Researcher: A site that mixes hydrophobic and charged side chains poses a chemical problem: a binder has to make up for every interaction with water that it displaces. Here the site is on a putative transmembrane protein from Pseudomonadota, and the binder is a nanobody.

The target sequence is MHTHTFTHPILPERKVRTGFHWSALVFGTLWAFSEGLIAQGGRLAGVDAIAALLVTLDRNATPEVTVAATGLFFVKNVYCGIRASDWLEDALRQAGYRRIP

The starting nanobody is QVKLEESGGGLVQAGRSLRLSCAASEHTSGYNYMGWFRQAPGKERESVAVINLGDGKPSYADSVKGRFTISRDNAKKTLYLQMNSLKPEDTAVYYCAALNLKMIGLTSWGQGTQVTVSS

Predicted complex (target, then binder):
């Protein structure tokens, strides 16, 4: 397990896991909001809404549509797991944190 | 996210004082730190002072220690920065910020207020 330590001149140290975030994979859009990532959370919620729309328009509960909507949701959550560290580190840098090598 | 509005900036002569205010549009219960940051022309934004909303302990950048005082009014949800003994190098746009170190993406910034210190 690898983490990056971020320091700040006047705020406490923070650590961020590098690489894939399993919590972001499991919780997806909820994970993003739980970290305060409002812009990312909003975009992820938009994907969730598209998946829900697909199922809603499918009056016959077609298995193919269900699989496609489930796949879209899963792919979105994988994307969250991959991008989570970048989003968190960017937020820390905007608050004035610097990474220790 | 909380909406922050700064006020109190202006043009002053070196050696004089200003007090900056930052009004929060609603309660800051979702945040654990508030503070002031500044950005001078051609430089990166730097932290000036922060205050822990839980225990009220302030922390200051070395460049302003002893001259600036951060405080807040719990009843009015207002953050203050008292700036004494101002120097021309203090000239910058001052931003109020609210942070939650456990939810760092929730960081909120004000619009900024210009402080210009002439010699």
């Amino acid at each position: 397990m690898h983490t990056h330590t971020f320091t700040h001149p006047i705020l406490p140290e923070r650590k961020v896991r590098t690489g894939f975030h399993w919590s972001a994979l499991v919780f997806g859009t909820l994970w993003a909001f739980s970290e305060g990532l409002i812009a990312q959370g909003g975009r992820l919620a938009g994907v969730d809404a598209i998946a829900a729309l697909l199922v809603t328009l499918d009056r016959n509960a077609t298995p193919e549509v269900t699989v496609a909507a489930t796949g879209l949701f899963f792919v979105k959550n994988v994307y969250c797991g991959i991008r989570a560290s970048d989003w968190l580190e960017d937020a820390l840098r905007q608050a004035g944190y610097r990474r220790i090598p | 996210q909380v909406k922050l509005e700064e006020s109190g900036g202006g043009l002053v002569q070196a050696g004089r004082s200003l007090r900056l205010s930052c009004a929060a549009s609603e309660h800051t219960s979702g945040y654990n730190y508030m503070g002031w940051f500044r950005q001078a022309p051609g430089k990166e934004r730097e932290s000036v002072a922060v205050i822990n909303l839980g225990d009220g302990k302030p922390s200051y950048a070395d460049s302003v220690k002893g001259r600036f005082t951060i405080s807040r009014d719990n009843a009015k949800k207002t953050l203050y920065l008292q700036m004494n003994s101002l120097k021309p190098e203090d000239t910058a746009v001052y931003y109020c910020a609210a942070l939650n170190l456990k939810m760092i993406g929730l960081t909120s910034w004000g619009q900024g207020t210009q402080v210009t210190v002439s010699s």

Modeller: The structures and binding effects discussed here are all predicted, and none is measured. Numbering runs sequentially along each chain rather than by an antibody scheme. Each variant is compared with the parent, the best design so far. The first parent is the starting nanobody, which has no reliable placement on the target.

Researcher: What does K102Y do in the binder's CDR3 loop?

Modeller: Predicted binding is essentially unchanged. Neither the charged lysine nor the aromatic tyrosine gives a dependable pose, so there are no contacts to compare, and Lys102 stays.

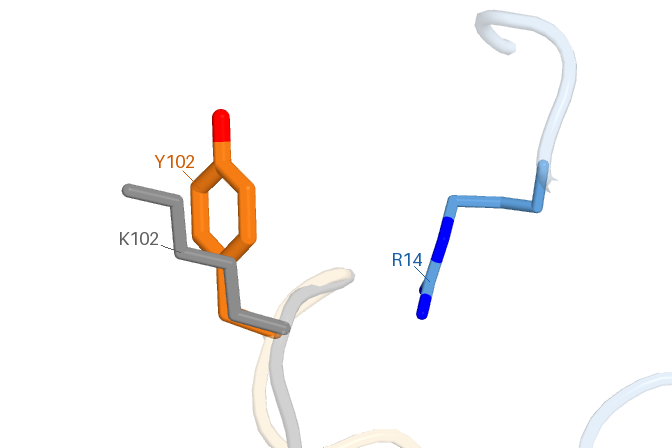
K102Y is shown with target Arg14, with the old side chain in gray, the new one in orange and the target in blue. These views use one predicted model apiece and draw its polar contacts as dashes; the text counts only contacts that most of the models share.

Researcher: And I104L, in the same loop?

Modeller: It is level with the parent by the score. Moving the branch along this hydrophobic side chain leaves the binding mode unresolved, and Ile104 is retained.

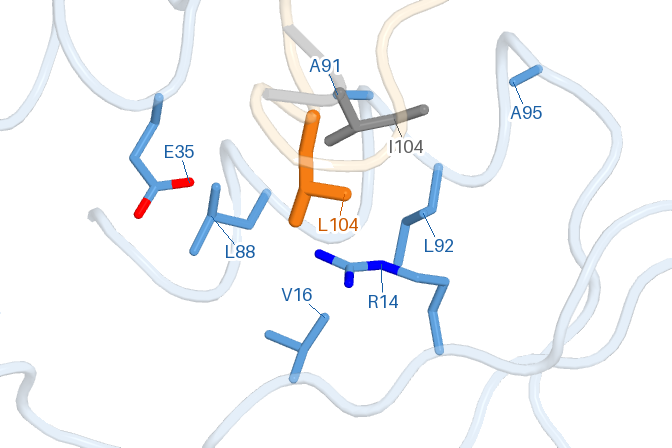
I104L is shown among target residues including Glu35, Ala91 and Leu92.

Researcher: What about M103I next door?

Modeller: The variant performs about the same in silico and is set aside. Flexible methionine becomes a stiffer, branched residue, but the nanobody's position remains uncertain.

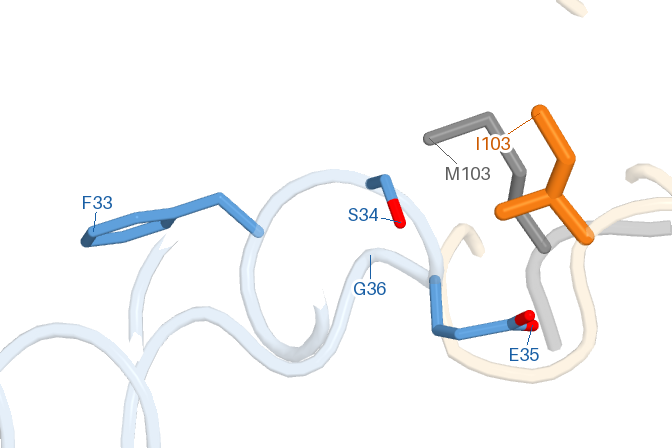
M103I appears with target Phe33, Ser34, Glu35 and Gly36.

Researcher: G105N adds a side chain to CDR3. How does it fare?

Modeller: Predicted binding is weaker, so Gly105 stays. The loop may need glycine's small size or backbone freedom, though neither design has a trustworthy pose to confirm that.

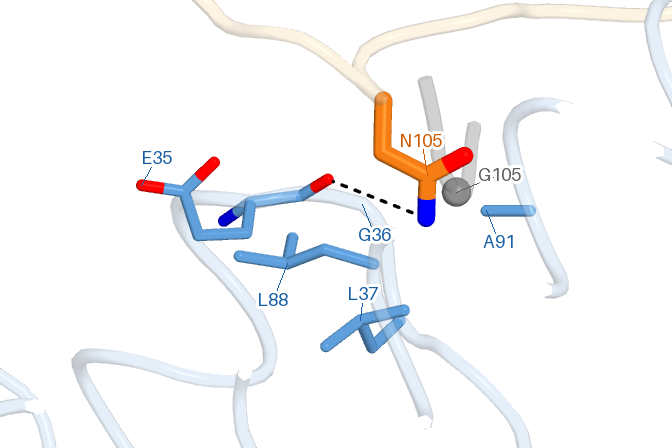
G105N is drawn with target residues including Glu35, Gly36 and Leu37.

Researcher: What happens with L106Y, one position further on?

Modeller: It roughly ties with the parent by the score and is not adopted. It does yield a defined pose, in which binder Tyr106 forms a backbone-to-backbone hydrogen bond with target Gly36 and rests against target Ile38.

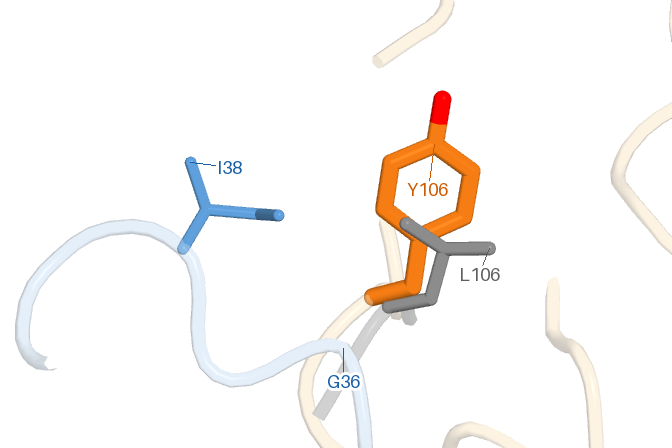
L106Y is shown with target Gly36 and Ile38.

Researcher: And L99V, near the start of CDR3?

Modeller: This variant underperforms in silico, so Leu99 remains. Valine is shorter and branches closer to the backbone, but without a credible pose for either design, contacts cannot explain the loss.

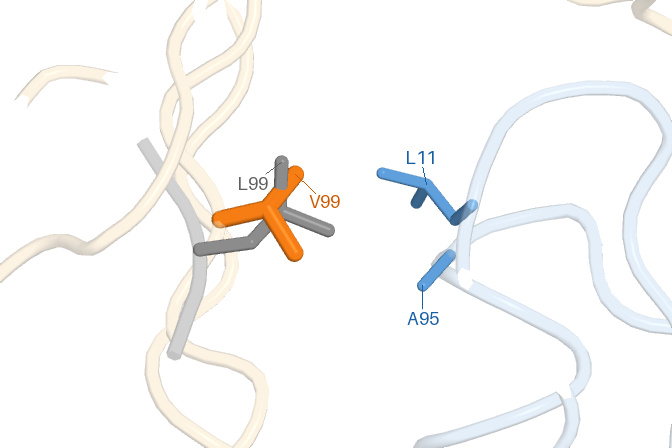
L99V appears with target Leu11 and Ala95.

Researcher: What does L106F give?

Modeller: Predicted binding is about the same, and the parent stands. Phenylalanine offers tyrosine's ring without its hydroxyl, and the binding mode is as uncertain as with leucine.

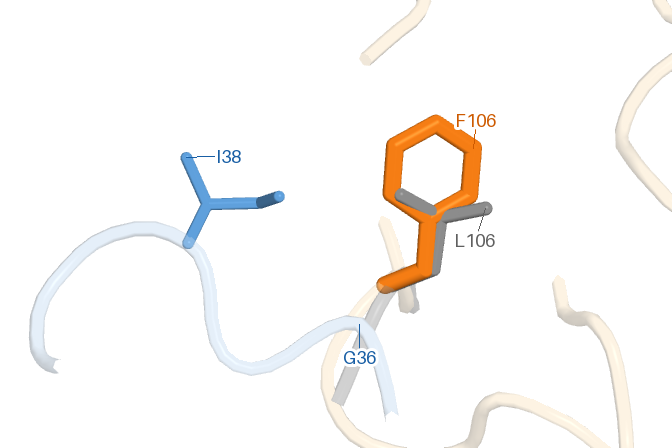
L106F is drawn with target Gly36 and Ile38.

Researcher: How about T107I, also in CDR3?

Modeller: It is predicted to stabilize the complex, and this variant becomes the parent. The nanobody now has a defined pose, with its Ile107 against Ala95 on a target helix. Replacing threonine's hydroxyl with hydrocarbon plausibly gives that alanine's methyl group a better partner.

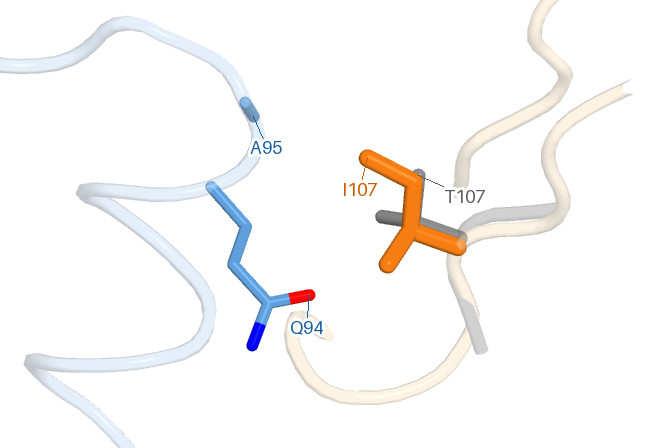
T107I is shown with target Gln94 and Ala95.

Researcher: From that parent, what does I104G do?

Modeller: Predicted binding is weaker, and the substitution is dropped. In the parent, Ile104 lies against target Ala91 and Leu92, while its backbone hydrogen bonds to that of target Glu35. With glycine no reliable pose remains, which suggests that the side chain anchors the loop.

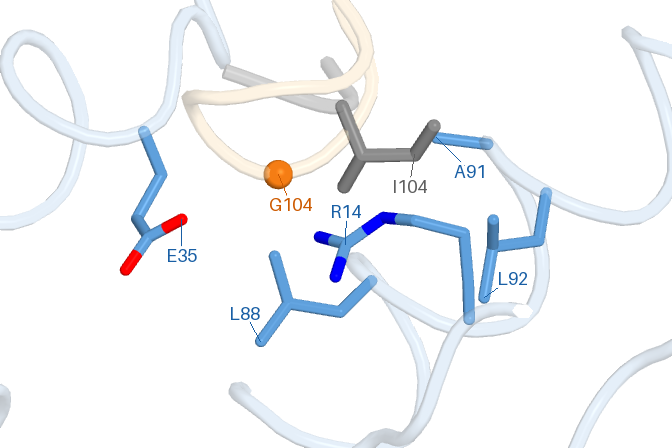
The I104G variant is laid onto the earlier design's pose, with target residues including Glu35, Ala91 and Leu92.

Researcher: And I107Y?

Modeller: It is inferior by the score, so Ile107 stays. Isoleucine touches target Ala95, whereas the tyrosine variant cannot be placed with confidence. A large ring with a polar tip may fit poorly against this helix.

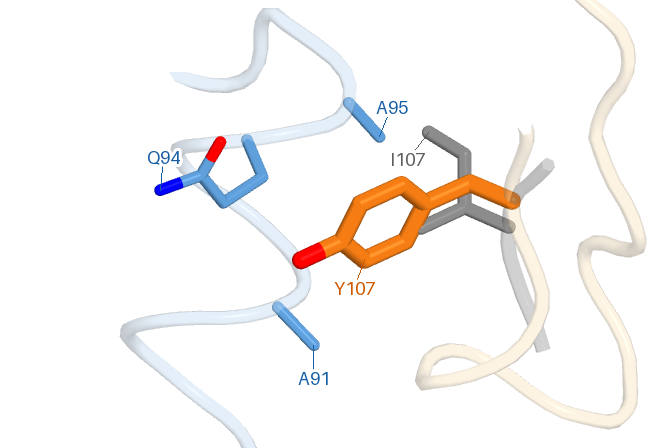
I107Y appears with target Ala91, Gln94 and Ala95.

Researcher: I104V removes a single carbon. What follows?

Modeller: Predicted binding hardly changes, and the parent is kept. Binder Val104 still meets target Leu92, but trades the Glu35 hydrogen bond and Ala91 contact for target Arg14 and Leu88. Elsewhere, binder Leu101 gains packing against target Arg14, and binder Trp109 against target Gln94. Binder Met103 leaves target Gly36, while binder Leu106 loses both its hydrogen bond to that glycine and its contact with target Ile38. The gains and losses may roughly cancel.

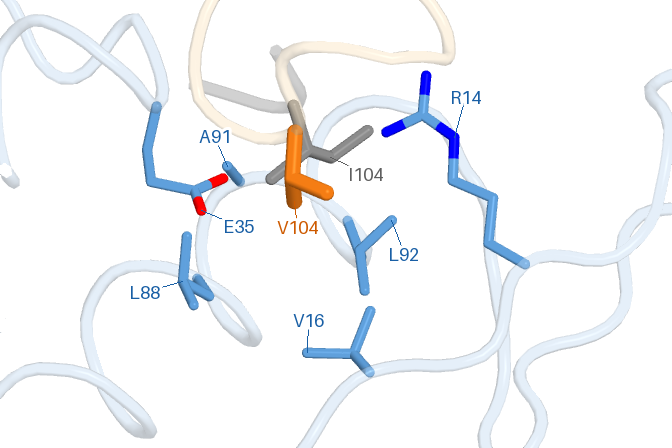
I104V is shown among target residues including Arg14, Leu88 and Leu92.

Researcher: Turning to CDR2, what about S59G?

Modeller: Predicted binding is far stronger, making this the new parent. Both serine and glycine only graze target Ile10, so the local contact does not explain it. Elsewhere, binder framework residue Arg45 gains a backbone hydrogen bond to target Arg98, while binder Ser47 and Leu101 lose contact with target Ile10 and Pro12, respectively. Glycine may let the nanobody settle differently on the target.

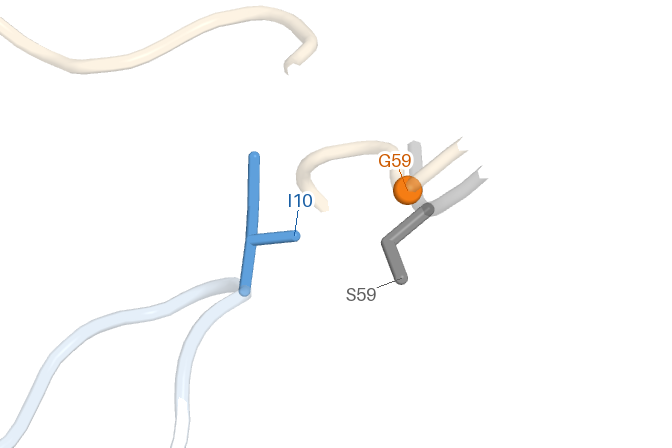
S59G is drawn with target Ile10.

Researcher: How does I107V compare with that parent?

Modeller: It underperforms in silico and is discarded. Isoleucine reaches target Ala95, but valine makes no lasting contact with the target. Together with threonine and tyrosine, this suggests that the position needs a nonpolar side chain of intermediate size.

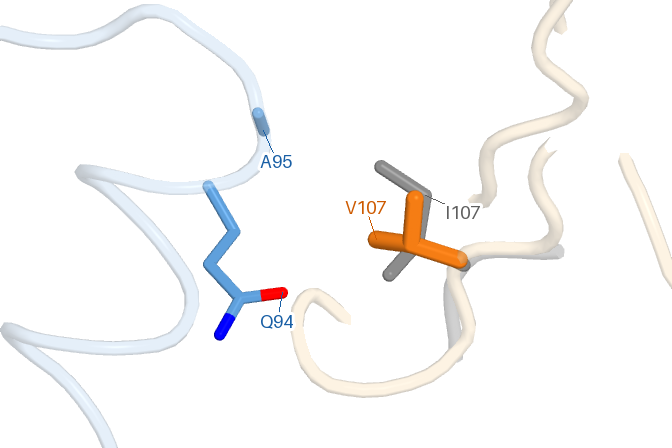
I107V appears with target Gln94 and Ala95.

Researcher: What does I104V do now that the binder carries Gly59?

Modeller: Here it is predicted to destabilize the complex, so Ile104 stays. Valine keeps the hydrogen bond to target Glu35 and the packing against target Ala91 and Leu92, so the contacts offer no clear cause. A substitution that is neutral in one parent can carry a cost in another.

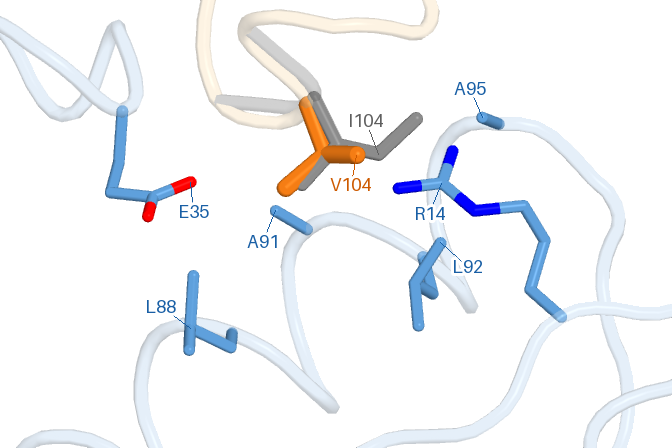
I104V is drawn with target residues including Glu35, Ala91 and Leu92.

Researcher: And Y31A in CDR1 together with G59S?

Modeller: The pair is far inferior by the score, and neither is kept. In the parent, Tyr31 has no persistent target contact and Gly59 only brushes target Ile10, yet the variant loses its defined pose. Restoring serine is a likely contributor given the earlier result, but its effect cannot be separated from that of Y31A.

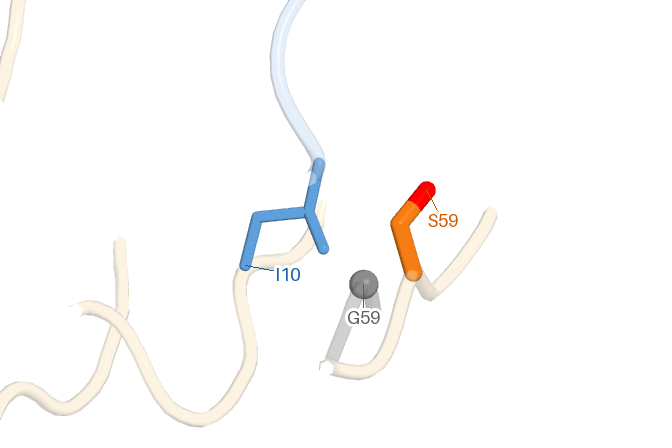
G59S is shown with target Ile10.

Researcher: What about Y33N, also in CDR1?

Modeller: It outperforms the parent in silico and takes its place. Binder Tyr33 leans on target Leu11, whereas Asn33 has no consistent partner on the target. Losing a contact does not explain a gain, although the bulky ring may have been crowding the interface.

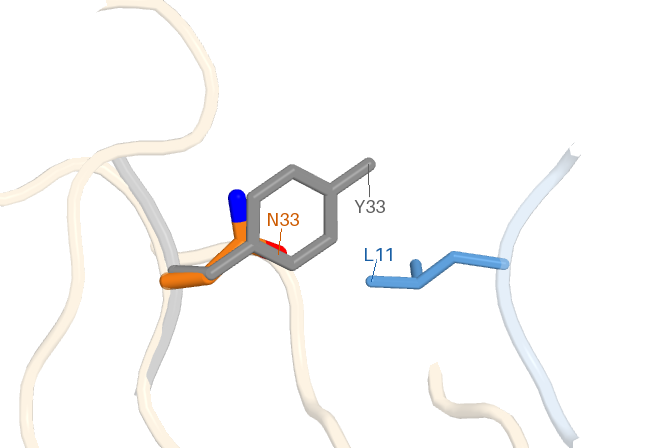
Y33N appears with target Leu11.

Researcher: What happens when V50L in CDR2 is combined with L106Y?

Modeller: Predicted binding is stronger, and both are carried forward. Binder Leu50 keeps valine's contact with target Ile10 and also reaches target Leu11. Binder Tyr106 keeps the backbone hydrogen bond to target Gly36 and adds packing against target Ile38, while binder Ile104 picks up target Ala95. The larger side chains plausibly cover more hydrophobic surface. Neither can take sole credit, since V50L has no variant of its own and L106Y alone is neutral in the starting design.

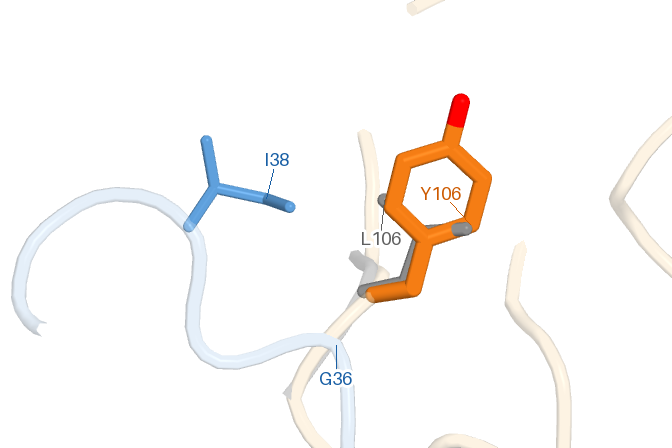
L106Y is drawn with target Gly36 and Ile38.

Researcher: Back in CDR3, how does L101F fare?

Modeller: It is inferior by the score, so Leu101 remains. Both residues lie against target Leu11 and make a backbone hydrogen bond to target Arg14. These contacts do not distinguish them, though a flat, rigid ring may fit less comfortably.

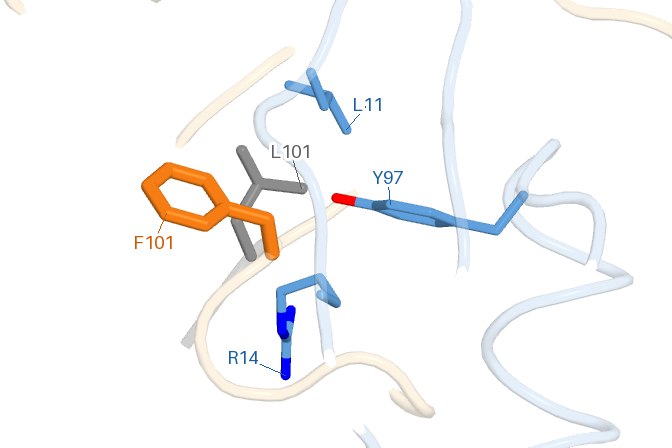
L101F is shown with target Leu11, Arg14 and Tyr97.

Researcher: And L101P?

Modeller: Proline is predicted to destabilize the complex and is not adopted. The target Leu11 contact and Arg14 hydrogen bond again persist, leaving the cause unclear. Leucine may have a combination of shape and flexibility that neither ring can match.

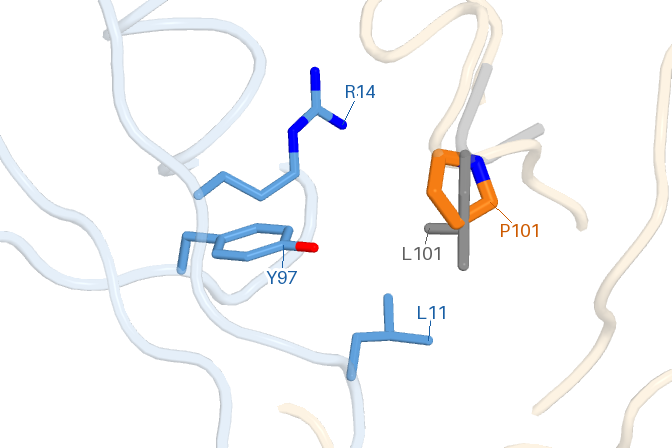
L101P appears with target Leu11, Arg14 and Tyr97.

Researcher: Which design is best overall?

Modeller: It is the one carrying Y33N, V50L, S59G, L106Y and T107I. Its predicted binding is far stronger than the starting nanobody's, and its interface is modelled with confidence.

Its sequence is QVKLEESGGGLVQAGRSLRLSCAASEHTSGYNNMGWFRQAPGKERESVALINLGDGKPGYADSVKGRFTISRDNAKKTLYLQMNSLKPEDTAVYYCAALNLKMIGYISWGQGTQVTVSS

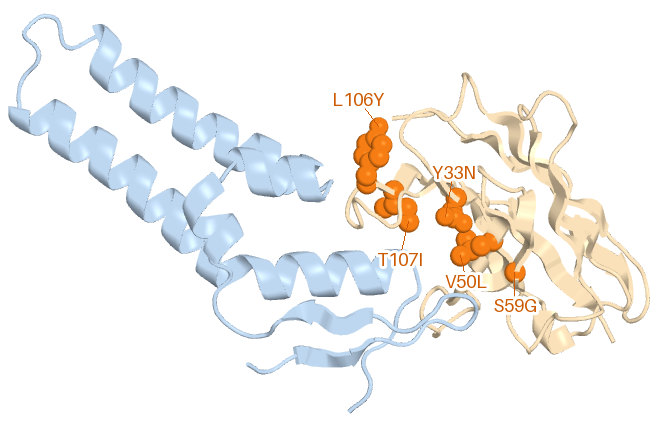
The whole final complex is shown with the target in pale blue, the binder in pale orange and the side chains that differ from the start as orange spheres.

Researcher: What does this target want from a binder?

Modeller: The predictions favor a CDR3 that combines backbone hydrogen bonds with hydrophobic packing. The backbones of binder Ile104 and Gly105 pair with that of target Glu35, and binder Tyr106 pairs likewise with target Gly36, which binder Met103 also touches. The Ile104 side chain sits against target Arg14, Ala91, Leu92 and Ala95, while the Tyr106 ring covers target Ile38. Binder Ile107 and framework Phe37 both meet target Ala95.

Around that core, the predictions favor leucine at binder positions 50 and 101. Leu50 covers target Ile10 and Leu11, and Leu101 touches target Leu11 while making a backbone hydrogen bond to target Arg14. The framework supplies polar partners, with acidic binder Glu44 forming salt bridges to target Arg93 and Arg98, and binder Arg45 making a backbone hydrogen bond to the latter, though no variant tests those two positions. Binder Gly59 and Asn33 are also favored despite little direct contact.

In the binder, the predictions argue against shortening Leu99, Ile104 or Ile107, and against putting phenylalanine or proline at 101, asparagine at 105, tyrosine at 107 or serine back at 59.